Target, an activator of Hsp90 ATPase homologue 1/2-like C-terminal domain-containing protein from Actinomycetes: MAGQLRVHEDGRFAVRFERRLTHPAAKVWRALTETGLLREWFVDILDYDRSRLDFTPGAALRFAAEGMPDGEGTVVRCDPPRLLEYTWDGETLRWELHPDGAGCLLVFTNIVGDEDTAVAVKAGWAAGLDRLEDVLAADR

Starting binder, a nanobody (VHH), numbered sequentially along the chain: EVQLVESGGGLVQAGESLRLSCAASGSTDGIKYMGWYRQPPGKQREGVAAILDVGGRFYAESVKGRFAISKANAKNTVYLQMNSLRPEDTAVYYCKVYRNNIDYWGQGTQVTVSS

Predicted starting complex, target first:
């Protein structure tokens, strides 16, 4: 549940989370990539109507929220249903799904620029991943 | 209820640096983001930078590459490192906390950058 902190090769900090899910990778993939599902669990302050979360490789991403300047990103890699990697400004978010019987192992890695940020995101992403599991458990 | 205490403002020369801090106290469970806004003389208040509980960050275009927002391990203190300051960065800087669908604002700290 709690993220594991590691110094990345380029001097940034990687925080890695693992969750064994009872849902097939294809179902989890939809929750990671479809804006309609992301709005239910991802980053709750985002304005999902103004944000651009189209995960085509090389595509530009926009992270909009009311009263704030837009965040920007780029899709680095998108290999459905196995791997999604994108940037959010100077940070990287990498989502991996590894089939495991009828379910899958979700591995999430957040690469950030400093140690204080890395420590801070552990709790935030732990809570976010809990919300993801709740969404997956619902009738969707 | 959230109380915010800002510090770190002052008078500096163009090209110098300042670090603002904002400590949140009171009912701080459930803070979704913290950020900095500024009001230049004679202008409307504008967003400068914000940091989410999941680490996502927002920056105004005019400050990208020069300013960096960060958060202490306790998650109740946010910092704004302001490098390569310019006269147009002169403003009252306000801390904001968003919690339970309510905005909480600090009283502001003055930053003045002379040429």
């Amino acid at each position: 549940m709690a993220g594991q902190l590691r110094v990345h090769e380029d001097g940034r900090f990687a925080v890695r989370f693992e969750r064994r899910l009872t849902h097939p990778a294809a179902k989890v993939w939809r929750a990671l990539t479809e804006t309609g599902l992301l709005r239910e669990w991802f980053v709750d302050i985002l304005d999902y109507d103004r944000s651009r979360l189209d995960f085509t490789p090389g595509a530009a991403l926009r992270f909009a929220a009311e009263g704030m300047p837009d965040g920007e990103g780029t899709v680095v890699r998108c290999d459905p249903p196995r791997l999604l990697e994108y940037t959010w400004d100077g940070e990287t978010l990498r989502w991996e799904l590894h089939p495991d019987g009828a379910g899958c192992l979700l591995v999430f890695t957040n690469i950030v620029g400093d140690e204080d940020t890395a420590v801070a995101v552990k709790a935030g992403w732990a809570a976010g991943l809990d919300r993801l599991e709740d969404v997956l458990a619902a009738d969707r | 209820e959230v109380q915010l205490v800002e510090s770190g403002g002052g008078l500096v020369q163009a090209g110098e640096s300042l670090r603002l801090s904002c400590a949140a106290s009171g009912s701080t469970d459930g803070i979704k983001y913290m950020g900095w806004y500024r009001q230049p003389p004679g202008k409307q208040r504008e967003g400068v930078a914000a940091i989410l509980d999941v680490g996502g960050r927002f920056y105004a275009e005019s400050v990208k590459g020069r300013f960096a927002i960060s958060k202490a391990n306790a998650k109740n203190t946010v910092y704004l490192q302001m490098n390569s300051l310019r006269p147009e960065d002169t403003a009252v800087y306000y801390c904001k906390v968003y919690r339970n669908n309510i905005d909480y604002w600090g009283q502001g700290t003055q930053v003045t950058v002379s040429s």

The target site combines a loop spanning W41 to I45, a loop around M68, a largely acidic patch at W88, D89 and E91, and a helical stretch from D116 to R131. The nanobody meets it mainly through CDR2, with help from CDR1, CDR3 and the framework. All structures and binding effects described here are computed, not measured. Each step makes substitutions in the reference, the best design so far.

## Step 1: Y33W, V54P, G56D

In the starting binder, Y33 of CDR1 rests against target I45 and M68. In CDR2, V54 contacts V43, G124 and W125 and makes a backbone hydrogen bond to W125, while G56 grazes W88 and E91. With Y33W, V54P and G56D, the design ranks far worse and has no reliable pose. Proline lacks a backbone NH, and aspartate would bring negative charge toward target E91, so either may contribute.

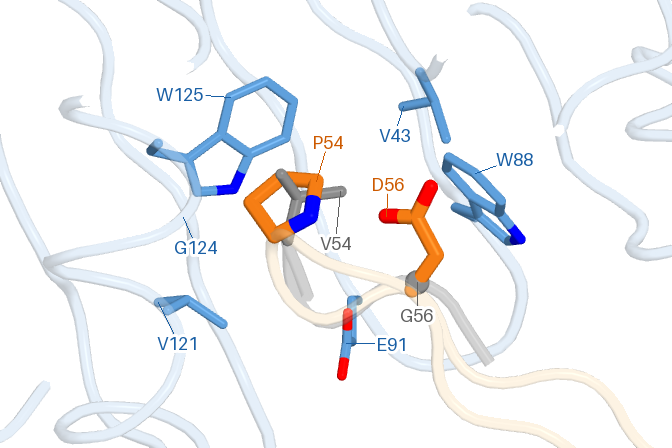
V54P and G56D overlaid on the earlier pose near target W88, E91 and W125, with old side chains gray, new ones orange and target residues blue. Here and below, any dashes link polar atoms that lie close in one sampled model; the text follows the consensus of the predictions, so the two can differ.

## Step 2: G30D, V54R, G56P

G30D alters a CDR1 residue with no stable target contact. V54R replaces the valine beside target W125, and G56P the glycine near W88 and E91. Predicted affinity is far higher, and this design becomes the reference.

R54 hydrogen-bonds to the backbone of target W41, F42 and G124 and lies along G124, W125 and G128. Arginine suits such a spot because its long stem can pack while its tip donates hydrogen bonds to carbonyls. P56 sits against W88 and E91 and may stiffen CDR2. D30 makes no lasting contact, which suggests that the gain comes from CDR2. The pose also shifts: framework G47 pairs with the backbone of target G67, and binder K32 loses its salt bridge to D44.

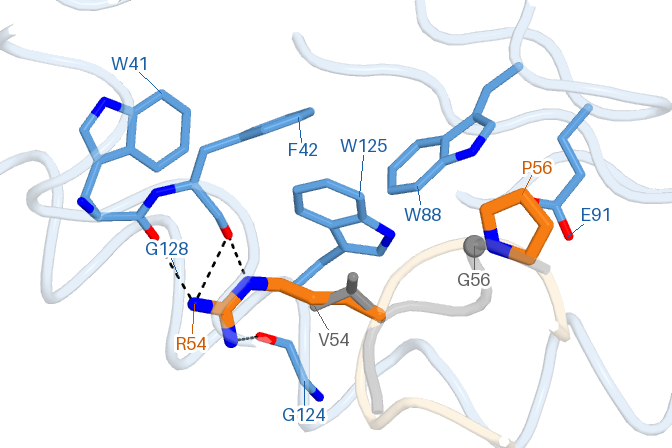
V54R and G56P with target W41, F42, W88, E91, G124, W125 and G128.

## Step 3: K32R, D53E, R57L

Binder K32 now leans on target D44, D53 contacts G124, and R57 hydrogen-bonds to T117. The combination K32R, D53E and R57L is a far poorer predicted binder, with no dependable placement. Leucine cannot keep the hydrogen bond of R57, and the other substitutions, though they conserve charge, may be too long to fit.

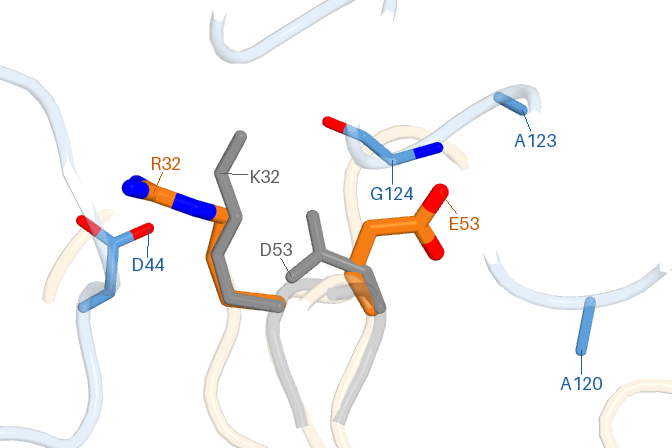
D53E and K32R overlaid on the earlier pose, with target D44, A120, A123 and G124.

## Step 4: Y33M, L52K, D53L

Y33M and L52K change residues that lie against target I45, and D53L changes the one at G124. Together they are expected to reduce affinity sharply. M33 leaves the interface, L53 only brushes the helix, and K52 stays on I45, placing a charged residue against a nonpolar one. The binder moves, gaining salt bridges from K32 and R54 to target D44 but losing the G47 backbone pairing and the F58 contacts with I45 and A65. The lost packing probably outweighs the new ion pairs.

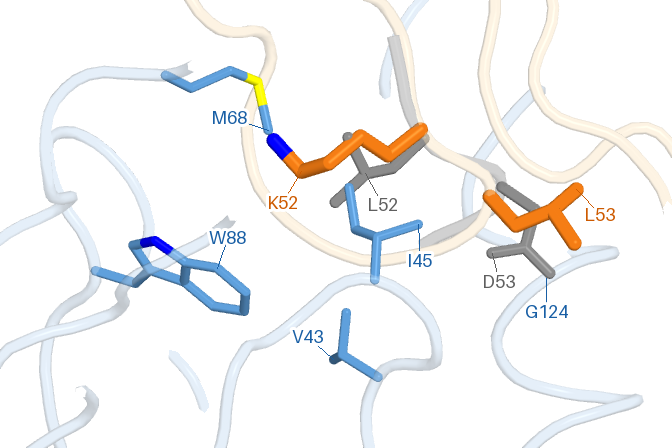
D53L and L52K with target V43, I45, M68, W88 and G124.

## Step 5: D53Y, R57K, F58Q

This step makes D53Y at target G124, R57K at T117, and F58Q, where the phenylalanine touches I45, A65, M68 and W88. The design ranks better and becomes the reference.

Y53 lies on target A120, whose small side chain leaves room for a ring. K57 forms salt bridges with D114 and D116, while Q58 retains only the M68 contact. Elsewhere, binder K32 and R54 pair with D44, framework K71 makes a backbone hydrogen bond to D116, and the G47 pairing disappears. Better charge matching plausibly offsets the lost aromatic packing, although no substitution is isolated.

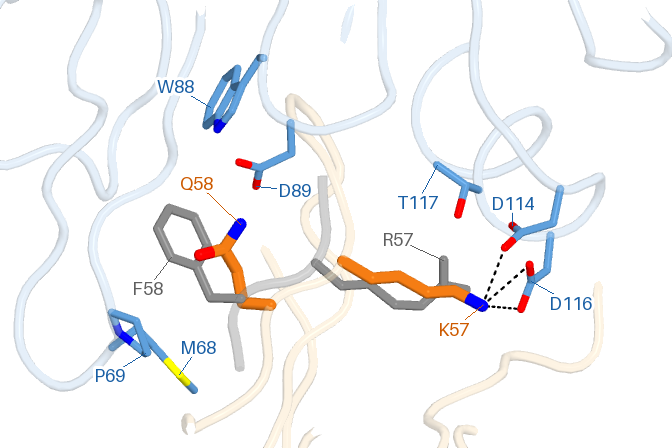
F58Q and R57K with target M68, W88, D114, D116 and T117.

## Step 6: P56A, Y59Q, Y98F

Binder P56 sits against target W88, D89 and E91. Y59 lightly touches M68 and P69, and Y98 of CDR3 skims D44 and I45. P56A, Y59Q and Y98F are jointly predicted to be very harmful, and the pose becomes uncertain. Loss of the proline's packing and rigidity is a plausible cause, as it has the firmest contacts of the residues changed.

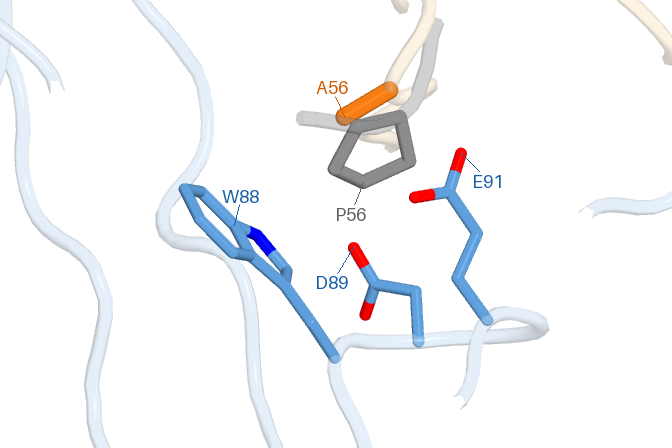
P56A with target W88, D89 and E91.

## Step 7: L52F, R54K, G55F

L52F enlarges the residue against target I45 and W88. R54K replaces the arginine that links D44, the neighboring loop backbone and the helix. G55F adds a ring where glycine just reaches W88, E91, T117 and V121. Predicted affinity is far lower, and no trustworthy pose emerges. Lysine keeps the charge but lacks arginine's broad hydrogen-bonding tip, and the rings may crowd the surface around W88.

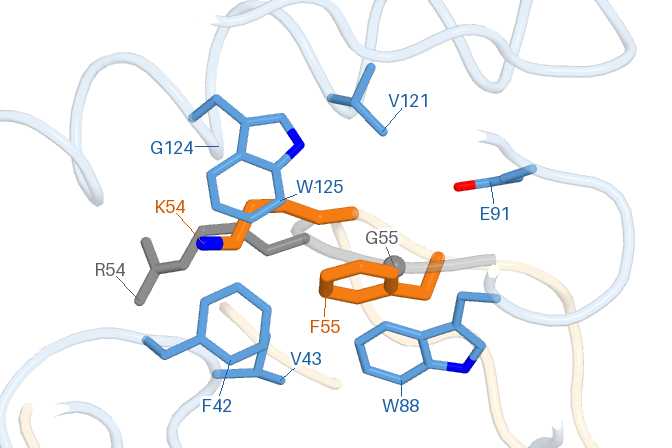
R54K and G55F with target F42, W88, E91, V121, G124 and W125.

## Step 8: K32Y, G55N, Y59G

K32Y replaces the lysine paired with target D44. G55N and Y59G change residues in slight contact near W88 and M68, respectively. The variant ranks far worse and cannot be placed with confidence. Tyrosine gives up the salt bridge, while adding a side chain at 55 and removing one at 59 could both disturb the shape of CDR2.

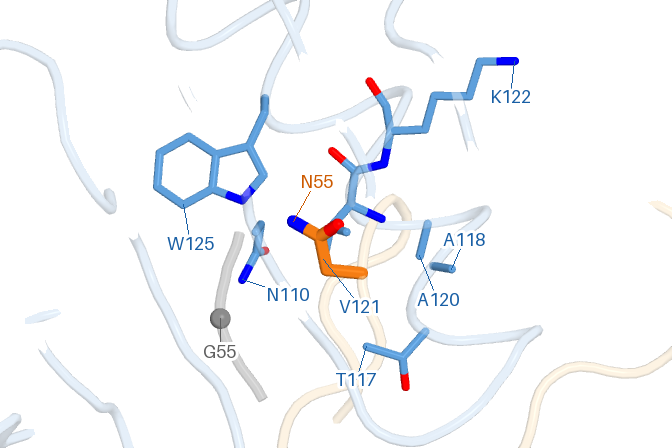
G55N overlaid on the earlier pose, with target T117, A120, V121 and W125.

## Step 9: A50H, R54M, P56K

Binder A50 grazes target M68, R54 bonds to D44 and nearby backbone, and P56 covers W88, D89 and E91. Substituting A50H, R54M and P56K gives a much poorer predicted binder.

Several new contacts look favorable: H50 meets M68, and K56 forms salt bridges with D89 and E91 and a hydrogen bond to the W88 backbone. M54, however, only packs against W88, G124 and W125, with none of the arginine's polar bonds. Binder Y53 moves from A120 toward F42 and G128, and Q58 and K71 lose their contacts. The new ion pairs apparently cannot make up for these losses.

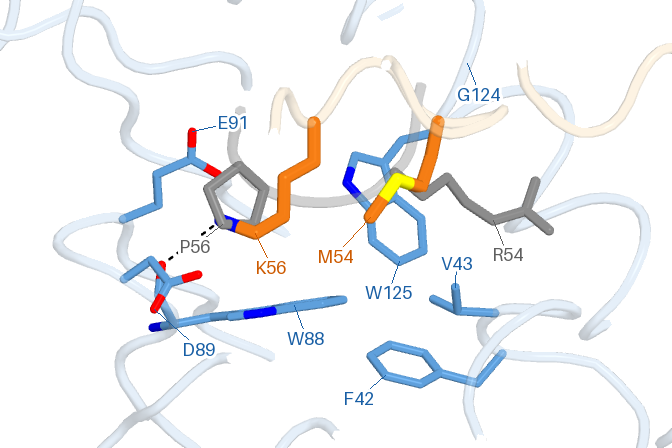
R54M and P56K with target F42, W88, D89, E91, G124 and W125.

## Step 10: A50L, G55T, Y98F

A50L, G55T and Y98F all alter residues with marginal contacts, near target M68, W88 and I45, respectively. They are expected to reduce affinity greatly. L50 and T55 now pack against M68 and W88, but F98 has no stable contact, and binder R54 loses its hydrogen bond to the G124 backbone. A side chain at 55 may displace the adjacent arginine, though the contacts alone do not explain so large a drop.

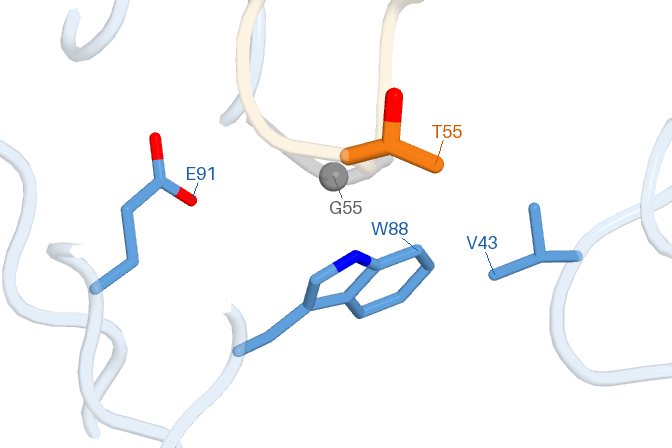
G55T with target V43, W88 and E91.

## Step 11: R54K, G55L, Y59R

R54K again changes the arginine between the target's D44 loop and helix, now with G55L near W88 and Y59R near M68. Predicted affinity falls far below that of the reference, and the binding position is unresolved. As in step 7, lysine at 54 accompanies bulk at 55, so their effects cannot be separated.

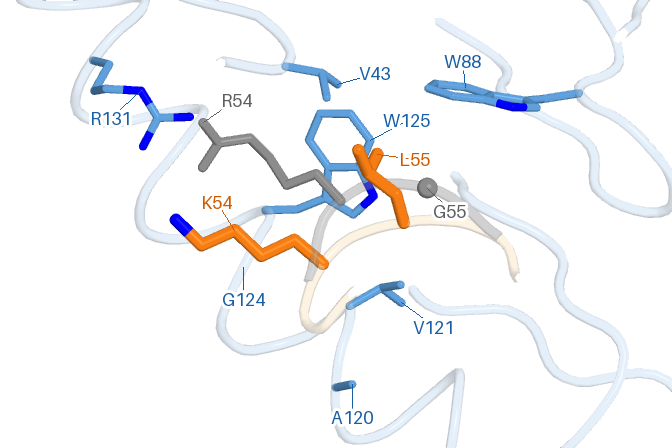
R54K and G55L with target V43, W88, V121, G124, W125 and R131.

## Step 12: G55F, P56E, Y98L

G55F and P56E replace the residues facing target W88 and E91, and Y98L replaces the tyrosine bordering D44 and I45. This design ranks far worse, without a reliable pose. Glutamate would face the like charges of D89 and E91, and losing both glycine and proline probably reshapes the turn.

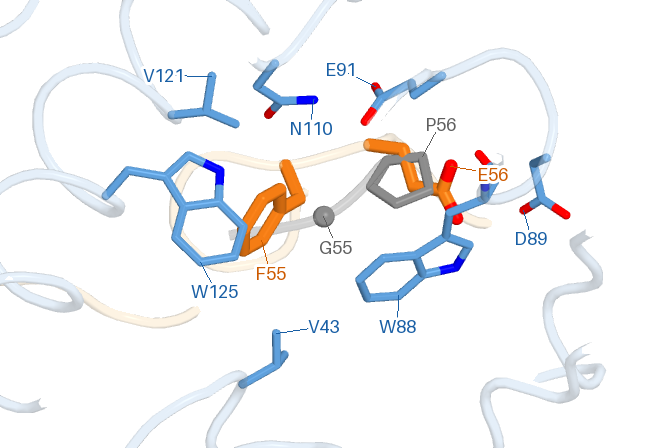
G55F and P56E overlaid on the earlier pose, with target W88, D89, E91, V121 and W125.

## Step 13: R54V, G55Y, Y98F

R54V restores the starting valine where arginine bonds to target D44 and nearby backbone. It comes with G55Y near W88 and Y98F near I45. The set is predicted to be strongly harmful and yields no credible pose. Valine cannot make the arginine's side-chain bonds, and tyrosine may be too large for position 55.

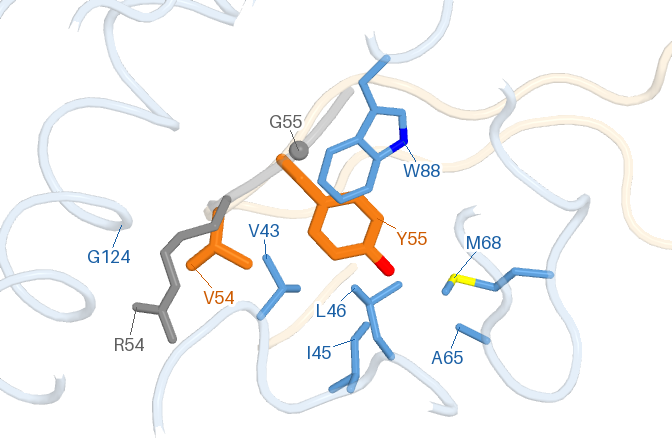
R54V and G55Y with target V43, I45, M68, W88 and G124.

## Step 14: Y53T, G55L, Y98R

Y53T replaces the ring on target A120, while G55L and Y98R change the light contacts near W88 and D44. The result is a far poorer predicted binder whose placement is uncertain. Threonine offers less surface to the helix. Every variant with a side chain at 55 has also ranked far worse, suggesting a need for glycine's small size or backbone freedom.

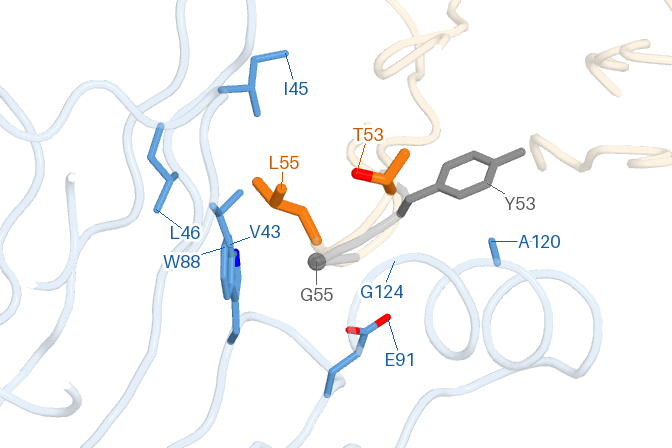
G55L and Y53T with target I45, W88, E91, A120 and G124.

## Step 15: K32Q, Y33L, Y59W

K32Q replaces the lysine paired with target D44, Y33L the tyrosine against I45, and Y59W the tyrosine skimming M68 and P69. Predicted affinity is higher, and the design becomes the reference.

Q32 stays against D44 and exchanges the salt bridge for a hydrogen bond. L33 only brushes I45, and W59 remains peripheral. A neutral residue at 32 may suit a region that also holds target R131 and binder R54, but the contacts do not clearly explain the gain.

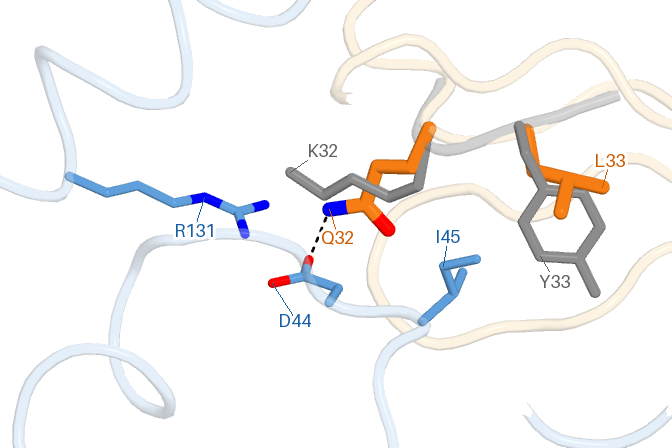
K32Q and Y33L with target D44, I45 and R131.

## The final design

The best design overall is that of step 15: EVQLVESGGGLVQAGESLRLSCAASGSTDDIQLMGWYRQPPGKQREGVAAILYRGPKQWAESVKGRFAISKANAKNTVYLQMNSLRPEDTAVYYCKVYRNNIDYWGQGTQVTVSS

It carries G30D, K32Q, Y33L, D53Y, V54R, G56P, R57K, F58Q and Y59W. It ranks far better than the start, and its interface is predicted with confidence.

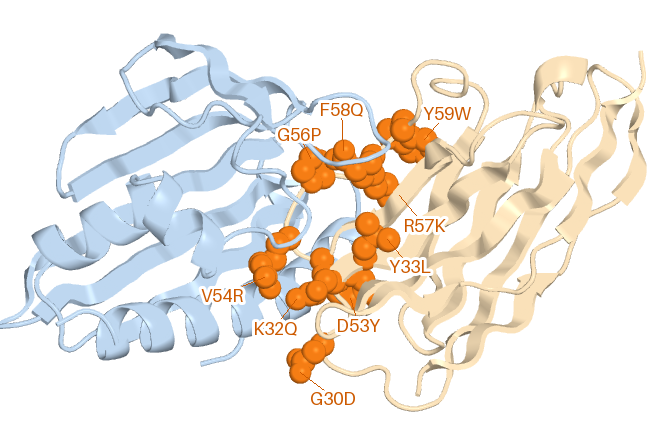
The whole final complex, with the target pale blue, the binder pale orange and side chains that differ from the start as orange spheres.

## What the target favors

The predictions favor an interface carried by CDR2, although substitutions were always tested in groups. At binder position 54 they favor arginine, which bonds to target D44 and the F42 and G124 backbone and packs along the helix, despite lying near R131. Glycine at 55 and proline at 56 complete the turn against W88. Around this core, they favor leucine at 52 for I45 and W88, tyrosine at 53 for A120, and lysine at 57 for D114 and D116.

At the edges, glutamine serves at 32 for target D44 and at 58 for M68, tyrosine is retained at 98 beside I45, and tryptophan is accepted at 59. Framework G47, K71 and N73 add contacts with G67, D116 and V119, respectively.

The predictions argue against replacing R54, even with lysine, adding a side chain at 55, or exchanging P56, particularly for an acidic residue facing D89 and E91. Larger residues at 50 and 52 appear only in poorer designs, and extra salt bridges do not seem to compensate for disturbing the core contacts.